# Minibinder variants against Thalassospira aspartyl-tRNA synthetase

The target was aspartyl-tRNA synthetase from Thalassospira.

Target sequence: MPQNLRKFLYRFMALAILTSLTTPIVASAQESGLPIPRFVALRSDKVFLRSGPGLRYPKVWIYHRRNMPMEVVSEFDTWRKVRDWEGSEGWVHQSLLIGSRHVIVTDENITLYSAADKNARKIALVSASVIGRIEDCPTTVDWCQLRFGDFEGWAPRHGFWGIYDGENIEG

Starting minibinder: QDEDSRRLARAVFGEGASVSEDLARRLVGFIYAEDGVLHSIVRDGEKTPLDPSEVNPEIEERYRDEFNR

Backbone model:
């Protein structure tokens, strides 16, 4: 009775297991190729903020503010982890975001001027919580040209959220 | 969000003013323009010039004083 035959068969069977390692592709998170962090805006007037990257995760908040600036701080597949001006974080589907640049007023009010000069004619005061579009934020002055509805003017880079220090945005 | 909007509307328009439920629910802020007119800003609509008789005079005076500083 050859006692070595059974040992020999186990060694061959062990080697045969090696060939079944066609692992599923590692699903890398689909990345946009865009900078992180970056500012984006809400595309619609009803956007759910979720606790995780998927429809299965609970809704933790609802935004009713089209064009509200949001900061993308992480990405996973088609989902973006975003932070609002008050520091709340959560996940939003990329289809509910747009790359246009906006600000939200965080001071009690800000002043729009006719030029990037504190002595220029005042156009308007804009209260807290109002959302505007960025038209121009040159690096040569510490001012942005903003549009709030039909009112367009220059404001010092203070009292609103949606732009990084020293960031250049050309309209 | 709706509650914050309604609180803001009560503060600006006062107890005696008639304000539509749609405006009160959607109000988010104001623009005071160089023509001296206060405009309401809402979440999902155009800005609307306010009837001066409906605005709390203390609020209008505060914006006017700030604008003229």
């Amino acid at each position: 009775m050859p006692q070595n035959l059974r040992k020999f068969l186990y060694r061959f069977m062990a080697l045969a297991i090696l060939t079944s390692l066609t692992t599923p592709i590692v699903a890398s998170a689909q990345e946009s190729g865009l900078p992180i962090p970056r500012f984006v805006a809400l595309r619609s007037d009803k956007v759910f903020l979720r606790s995780g990257p998927g429809l299965r995760y609970p809704k933790v908040w609802i935004y009713h503010r089209r064009n509200m600036p949001m900061e993308v701080v992480s990405e996973f597949d088609t989902w973006r982890k975003v932070r609002d001006w008050e520091g709340s974080e959560g996940w939003v589907h990329q289809s509910l975001l747009i790359g246009s640049r906006h600000v939200i007023v965080t001071d009690e009010n800000i002043t729009l001027y006719s030029a990037a000069d504190k002595n220029a004619r005042k156009i308007a005061l804009v209260s807290a919580s109002v959302i505007g579009r960025i038209e121009d934020c040159p690096t040569t002055v510490d001012w942005c040209q903003l549009r709030f509805g039909d009112f367009e003017g220059w404001a010092p880079r203070h009292g609103f959220w949606g732009i990084y220090d020293g960031e250049n945005i050309e309209g | 969000q709706d509650e914050d909007s309604r609180r803001l509307a009560r503060a600006v328009f006062g107890e005696g003013a008639s304000v539509s439920e749609d405006l009160a629910r959607r109000l988010v802020g104001f623009i005071y323009a160089e023509d001296g007119v206060l405009h309401s800003i809402v979440r999902d609509g155009e800005k609307t010039p306010l009837d001066p008789s409906e605005v709390n005079p203390e609020i209008e005076e505060r914006y006017r004083d700030e604008f003229n500083r």

Every structure and binding effect described here was computed, not measured.

## Round 1

F to G at position 30, R to E at 62, Y to I at 63 and E to D at 66: predicted binding deteriorated sharply versus the starting design, with no reliable placement on the target.

Binder F30 had paired its backbone with target S127, binder R62 had formed a salt bridge with target E108, and binder Y63 and E66 had rested against target L125. A floppier strand, charge repulsion or poorer helix packing could each have contributed.

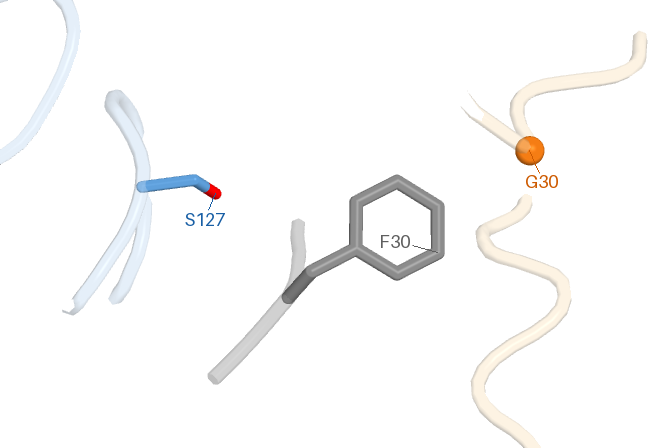
F to G at position 30 beside target S127, overlaid on the earlier pose, with the old residue gray, the new one orange and the target blue. Each close-up shows one of several predicted models, with close polar atoms joined by dashes; the description keeps to bonds found in a majority of the models.

## Round 2

The change was G to V at position 29; relative to the running best, predicted binding fell steeply.

Binder G29, in the first strand, had only grazed target S127, A128 and V130. With valine, no credible complex emerged. I suspect there was no room for a branched side chain, or that the backbone needed glycine's flexibility.

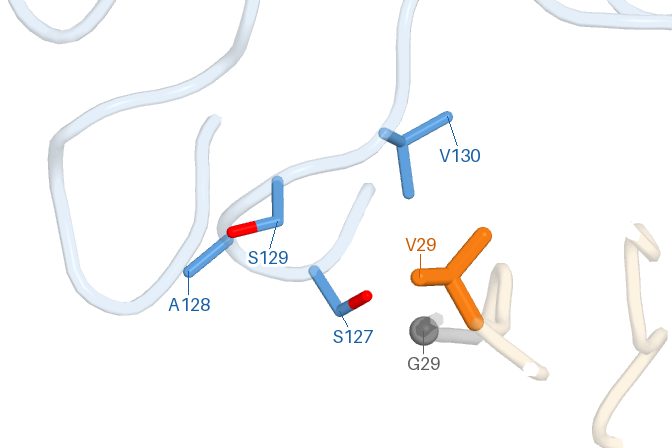
G to V at position 29, with target S127, A128, S129 and V130.

## Round 3

Here's my read on A to S at position 33, E to A at 34, D to K at 44 and F to M at 67: a loss in predicted affinity.

The binder settled into a different pose. Its A34 kept the backbone bond to target I123 but lost the salt bridge to target R121, and its S33 merely brushed target F151, where alanine had packed. Binder F67 had lain across target residues 122 to 125, whereas methionine found no steady partner. Binder position 44 moved from target D45 to S129. The lost contacts plausibly mattered, though no change was isolated.

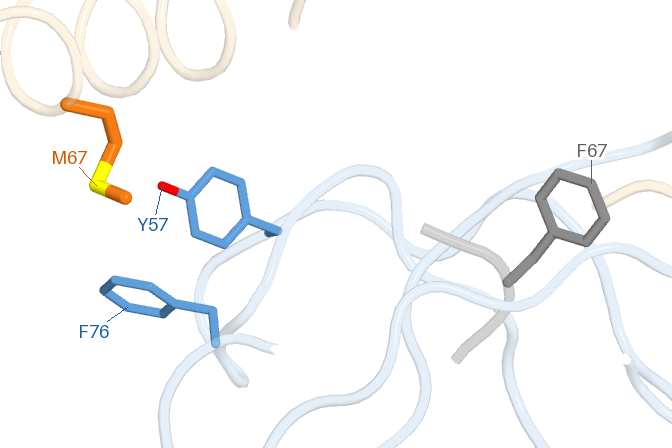
F to M at position 67, with target Y57 and F76 and the old binder overlaid on the new pose.

## Round 4

Model output for V to P at position 28, G to P at 29, H to P at 39 and D to N at 44: severely impaired binding.

Binder V28, H39 and D44 had touched target R65, F151 and D45 respectively, but this variant could not be placed with confidence. Proline lacks a backbone hydrogen bond donor, so three of them likely disrupted the binder's strands.

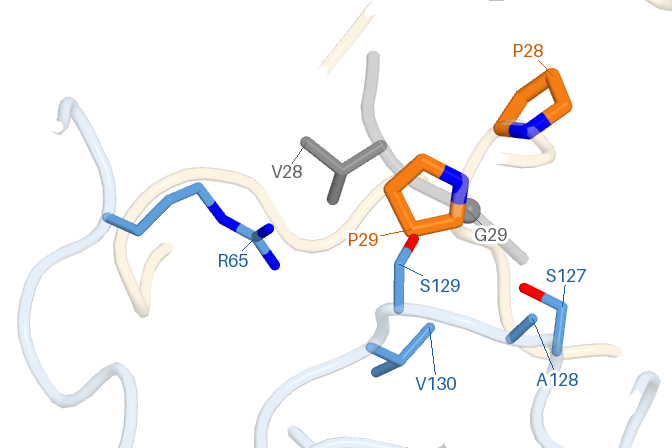
G to P at position 29 and V to P at 28, with target R65 and S127 through V130.

## Round 5

Y to F at position 32: predicted binding held steady versus the running best, which remained the starting design.

Both residues made the same backbone hydrogen bond with target L125, so the tyrosine hydroxyl appeared dispensable.

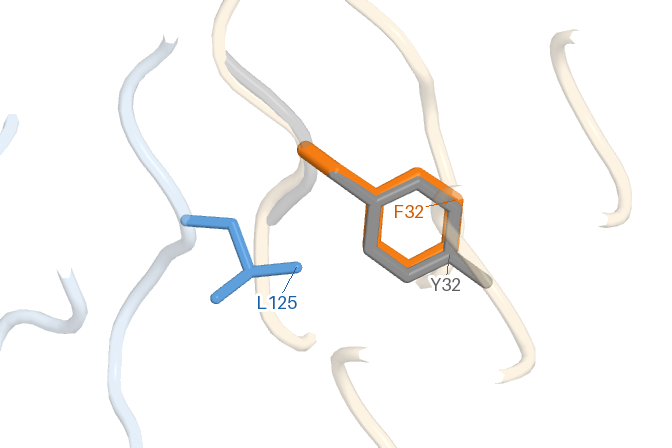
Y to F at position 32, beside target L125.

## Round 6

The change was K to I at position 47; relative to the running best, predicted binding improved greatly, and I47 was carried forward.

On the binder's third strand, lysine had lain against target D150 and F151, forming a salt bridge with the former. Isoleucine kept only the F151 contact. Elsewhere, binder I31 lost target F148, binder R43 lost target R65, and binder D44 no longer sat close to the like charge of target D45. A hydrophobic side chain may have suited this aromatic patch better than a charged one, and reduced repulsion may have helped.

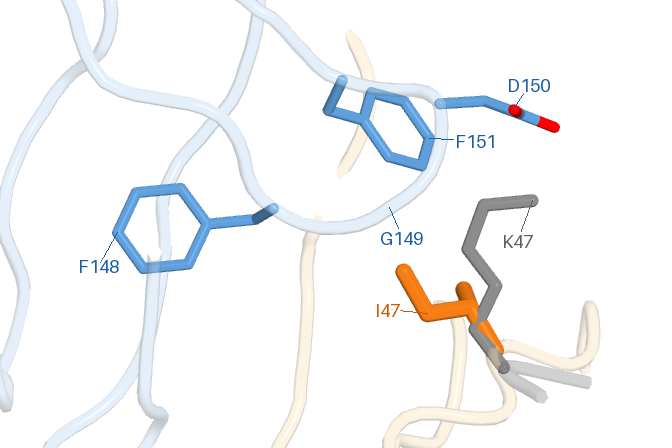
K to I at position 47, with target F148, G149, D150 and F151.

## Round 7

My read on I to R at position 31: a large loss in predicted affinity.

Binder I31 had nestled against target V126 and F151, and arginine left no dependable pose. Burying a long, charged side chain among those hydrophobic residues was the likely problem.

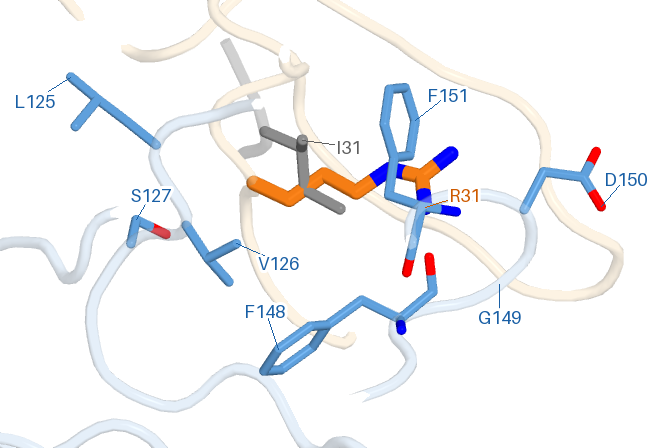
I to R at position 31, overlaid on the earlier pose, with target residues including V126, F148 and F151.

## Round 8

Model output for A to F at position 33: strongly impaired binding.

Alanine had packed against target F151, and phenylalanine reached target A124 as well. Those contacts did not explain the loss, although the bulky ring may have crowded the paired strands.

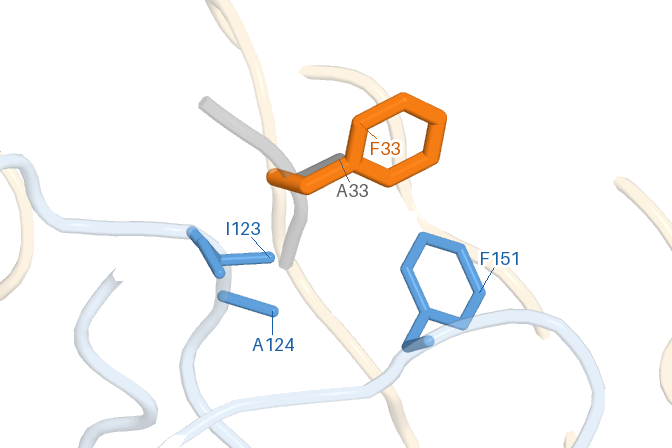
A to F at position 33, with target I123, A124 and F151.

## Round 9

F to L at position 30: predicted binding improved over the running best, and L30 was kept alongside I47.

The backbone hydrogen bonds to target S127 were unchanged, leaving the gain unexplained. They evidently did not require an aromatic side chain.

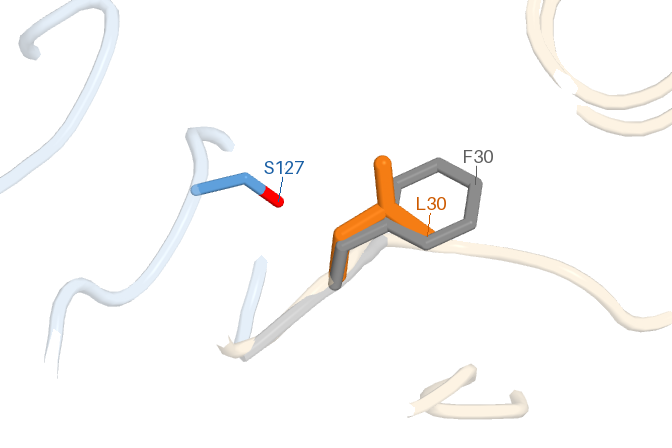
F to L at position 30, beside target S127.

## Round 10

The changes were I to K at position 31, Y to F at 32, I to L at 41 and R to A at 62; relative to the running best, predicted binding deteriorated badly.

No trustworthy pose remained. Binder I41 had rested on target V130, while binder R62 had scarcely reached target E108. My main suspect was lysine facing target V126 and F151, since arginine there had also fared badly and binder F32 alone had been neutral, but this combination could not establish that.

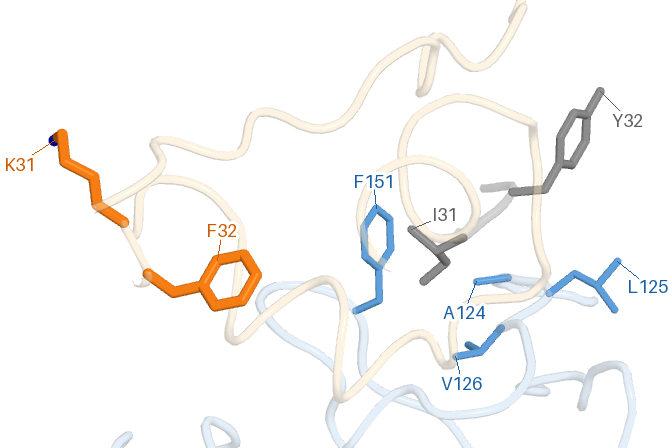
I to K at position 31 and Y to F at 32, overlaid on the earlier pose, with target A124, L125, V126 and F151.

## Round 11

Here's my read on L to I at position 30, Y to L at 32, I to V at 41 and R to D at 43: a gain in predicted affinity. All four were carried forward.

Binder I30 and L32 kept the backbone bonds to target S127 and L125, and binder V41 still met target V130. Binder R43 had leaned on target H64, whereas aspartate only skimmed target H64, R65 and R66. Elsewhere, binder Y63 gained a hydrogen bond and packing with target N109, and binder I47 shifted from target F151 to F148. Binder Q1 and V28 lost contacts with target W61 and S129 respectively.

Strand-favoring isoleucine and valine may have steadied the sheet, and aspartate may have suited the nearby target arginines, but the credit could not be divided.

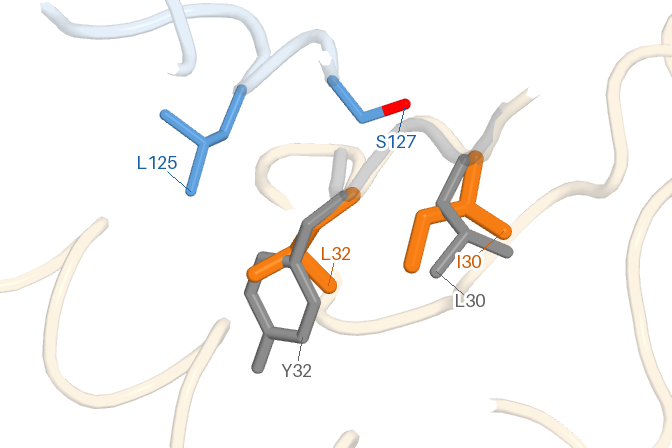
L to I at position 30 and Y to L at 32, with target L125 and S127.

## Round 12

Model output for E to S at position 66: essentially unaltered binding, so E66 stayed.

From the binder's third helix, glutamate had hydrogen bonded to target N109 and packed against target L125, while serine hardly reached either. Binder Y63 also lost target N109, but binder R62 regained its salt bridge with target E108, perhaps compensating.

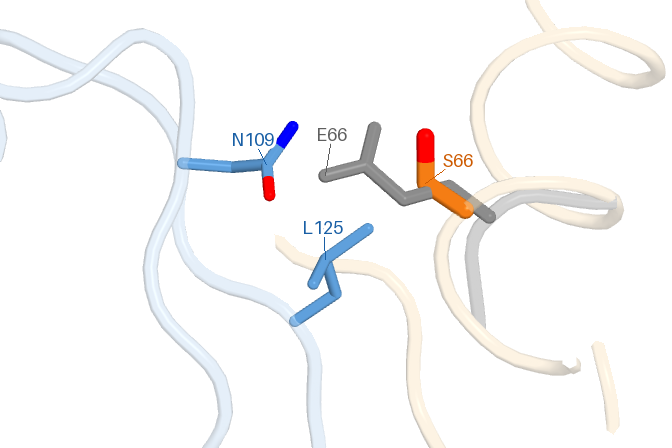
E to S at position 66, with target N109 and L125.

## Round 13

V to D at position 28: predicted binding deteriorated versus the running best.

Aspartate kept valine's packing against target R65 and added a salt bridge to it, plus a backbone hydrogen bond to target S129. Binder D44 also gained a hydrogen bond to target N67. These additions did not explain the decline; aspartate's poor strand propensity or the cost of shedding water may have outweighed them.

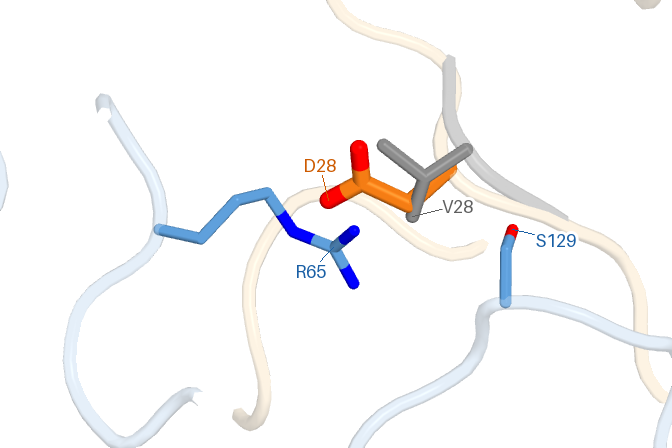
V to D at position 28, with target R65 and S129.

## Round 14

The changes were I to L at position 30, L to Y at 32, D to R at 43 and R to P at 64; relative to the running best, predicted binding dropped sharply.

Strand pairing survived, and binder position 43 stayed marginal. Binder R64 had made no lasting target contact, and proline only grazed target L125. However, binder Y63 lost packing against target N109 and S127, and binder E66 lost its hydrogen bond to target N109. Proline plausibly distorted the third helix, though undoing much of round 11 could also have hurt.

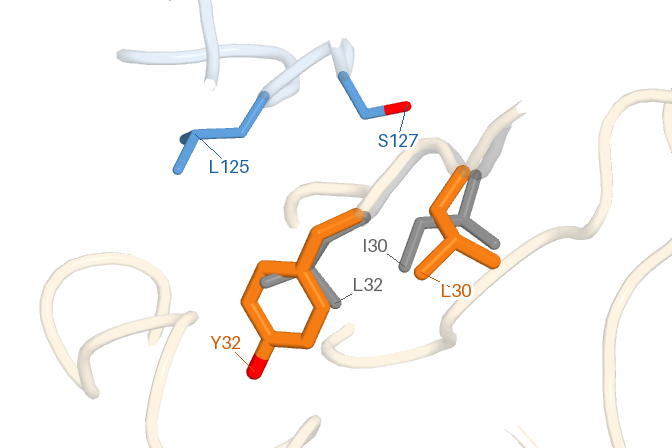
I to L at position 30 and L to Y at 32, with target L125 and S127.

## Round 15

My read on L to W at position 32: no real difference in predicted affinity, so L32 stayed.

The backbone bond to target L125 persisted, although binder Y63 lost its packing against target S127. As in round 5, this position seemed to act mainly through its backbone.

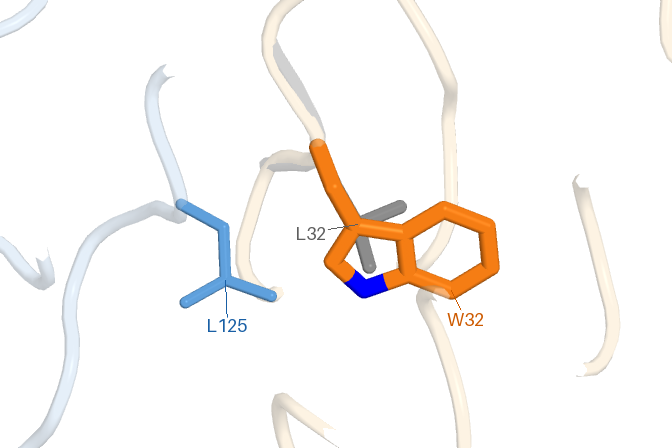
L to W at position 32, beside target L125.

## Round 16

Model output for H to S at position 39: heavily impaired binding.

Binder H39, on the second strand, had lain against target F151. With serine there was no convincing bound arrangement, suggesting that the small polar side chain could not replace the ring's packing.

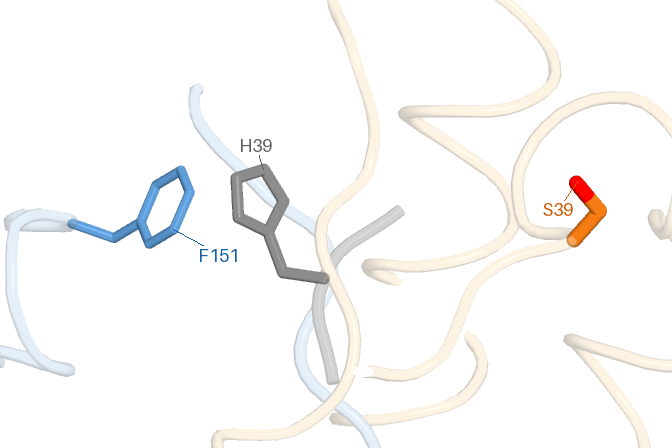
H to S at position 39, overlaid on the earlier pose, with target F151.

## Round 17

D to T at position 43: predicted binding held steady versus the running best, and D43 was retained.

Threonine packed against target R65, which aspartate had only brushed. A negative charge therefore seemed unnecessary at this loop position.

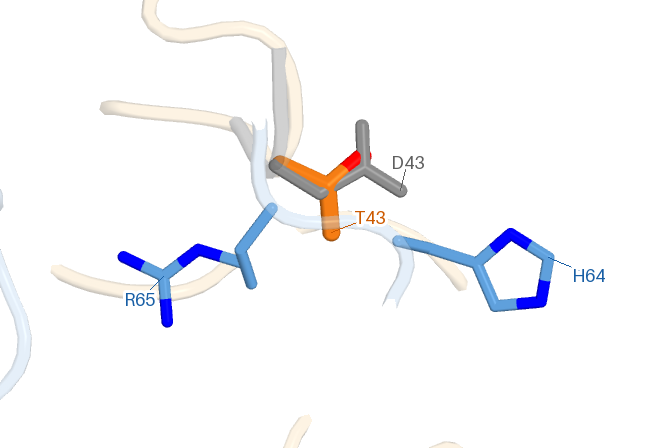
D to T at position 43, with target H64 and R65.

## Round 18

The changes were V to Q at position 28, I to Y at 30, D to Y at 43 and Y to Q at 63; relative to the running best, predicted binding deteriorated.

Binder Q28 traded target R65 for S129, V130 and I131, while binder Y30 and Y43 added packing against target S127 and R65 respectively. Binder Q63 kept the hydrogen bond to target N109 but packed only against target L125. Binder E66 lost target N109, binder F67 lost target I123, and binder D44 again approached the like charge of target D45. Looser helix packing and repulsion may have outweighed the new contacts.

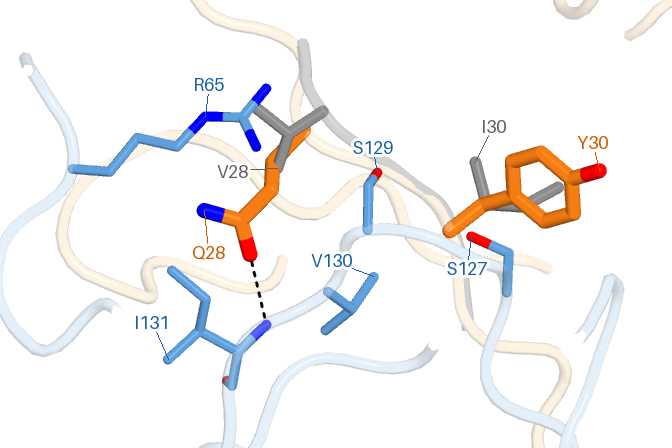
I to Y at position 30 and V to Q at 28, with target R65, S127, S129, V130 and I131.

## The best design and what the predictions favored

The round 11 design was best overall, with a confident modelled interface and far better predicted binding than the start. It carried I30, L32, V41, D43 and I47.

Final sequence: QDEDSRRLARAVFGEGASVSEDLARRLVGIILAEDGVLHSVVDDGEITPLDPSEVNPEIEERYRDEFNR

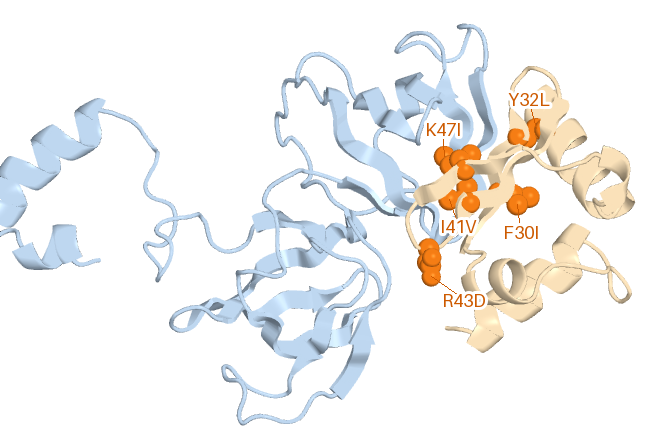
The whole final complex, with the target pale blue, the binder pale orange and side chains that differ from the start as orange spheres.

The predictions favored a binder strand paired through positions 30, 32 and 34 with target S127, L125 and I123. Aliphatic side chains did well at binder position 30, position 32 tolerated leucine or aromatics, and binder E34 added a salt bridge to target R121.

Beside that strand, target V126, V130, F148 and F151 favored closely fitted, mostly hydrophobic partners: binder I31, a small A33, the ring of H39, V41 and I47. On the binder's helix, aromatic Y63 and F67 covered target L125 and its neighbors, though neither was tested alone. Binder positions 43 and 66 accepted small polar replacements.

In the binder, the predictions argued against charge at 31, aspartate at 28, lysine at 47, bulk at 33, serine at 39 and replacing G29. Prolines in the strands or the contacting helix, tried only in combinations, also looked best avoided.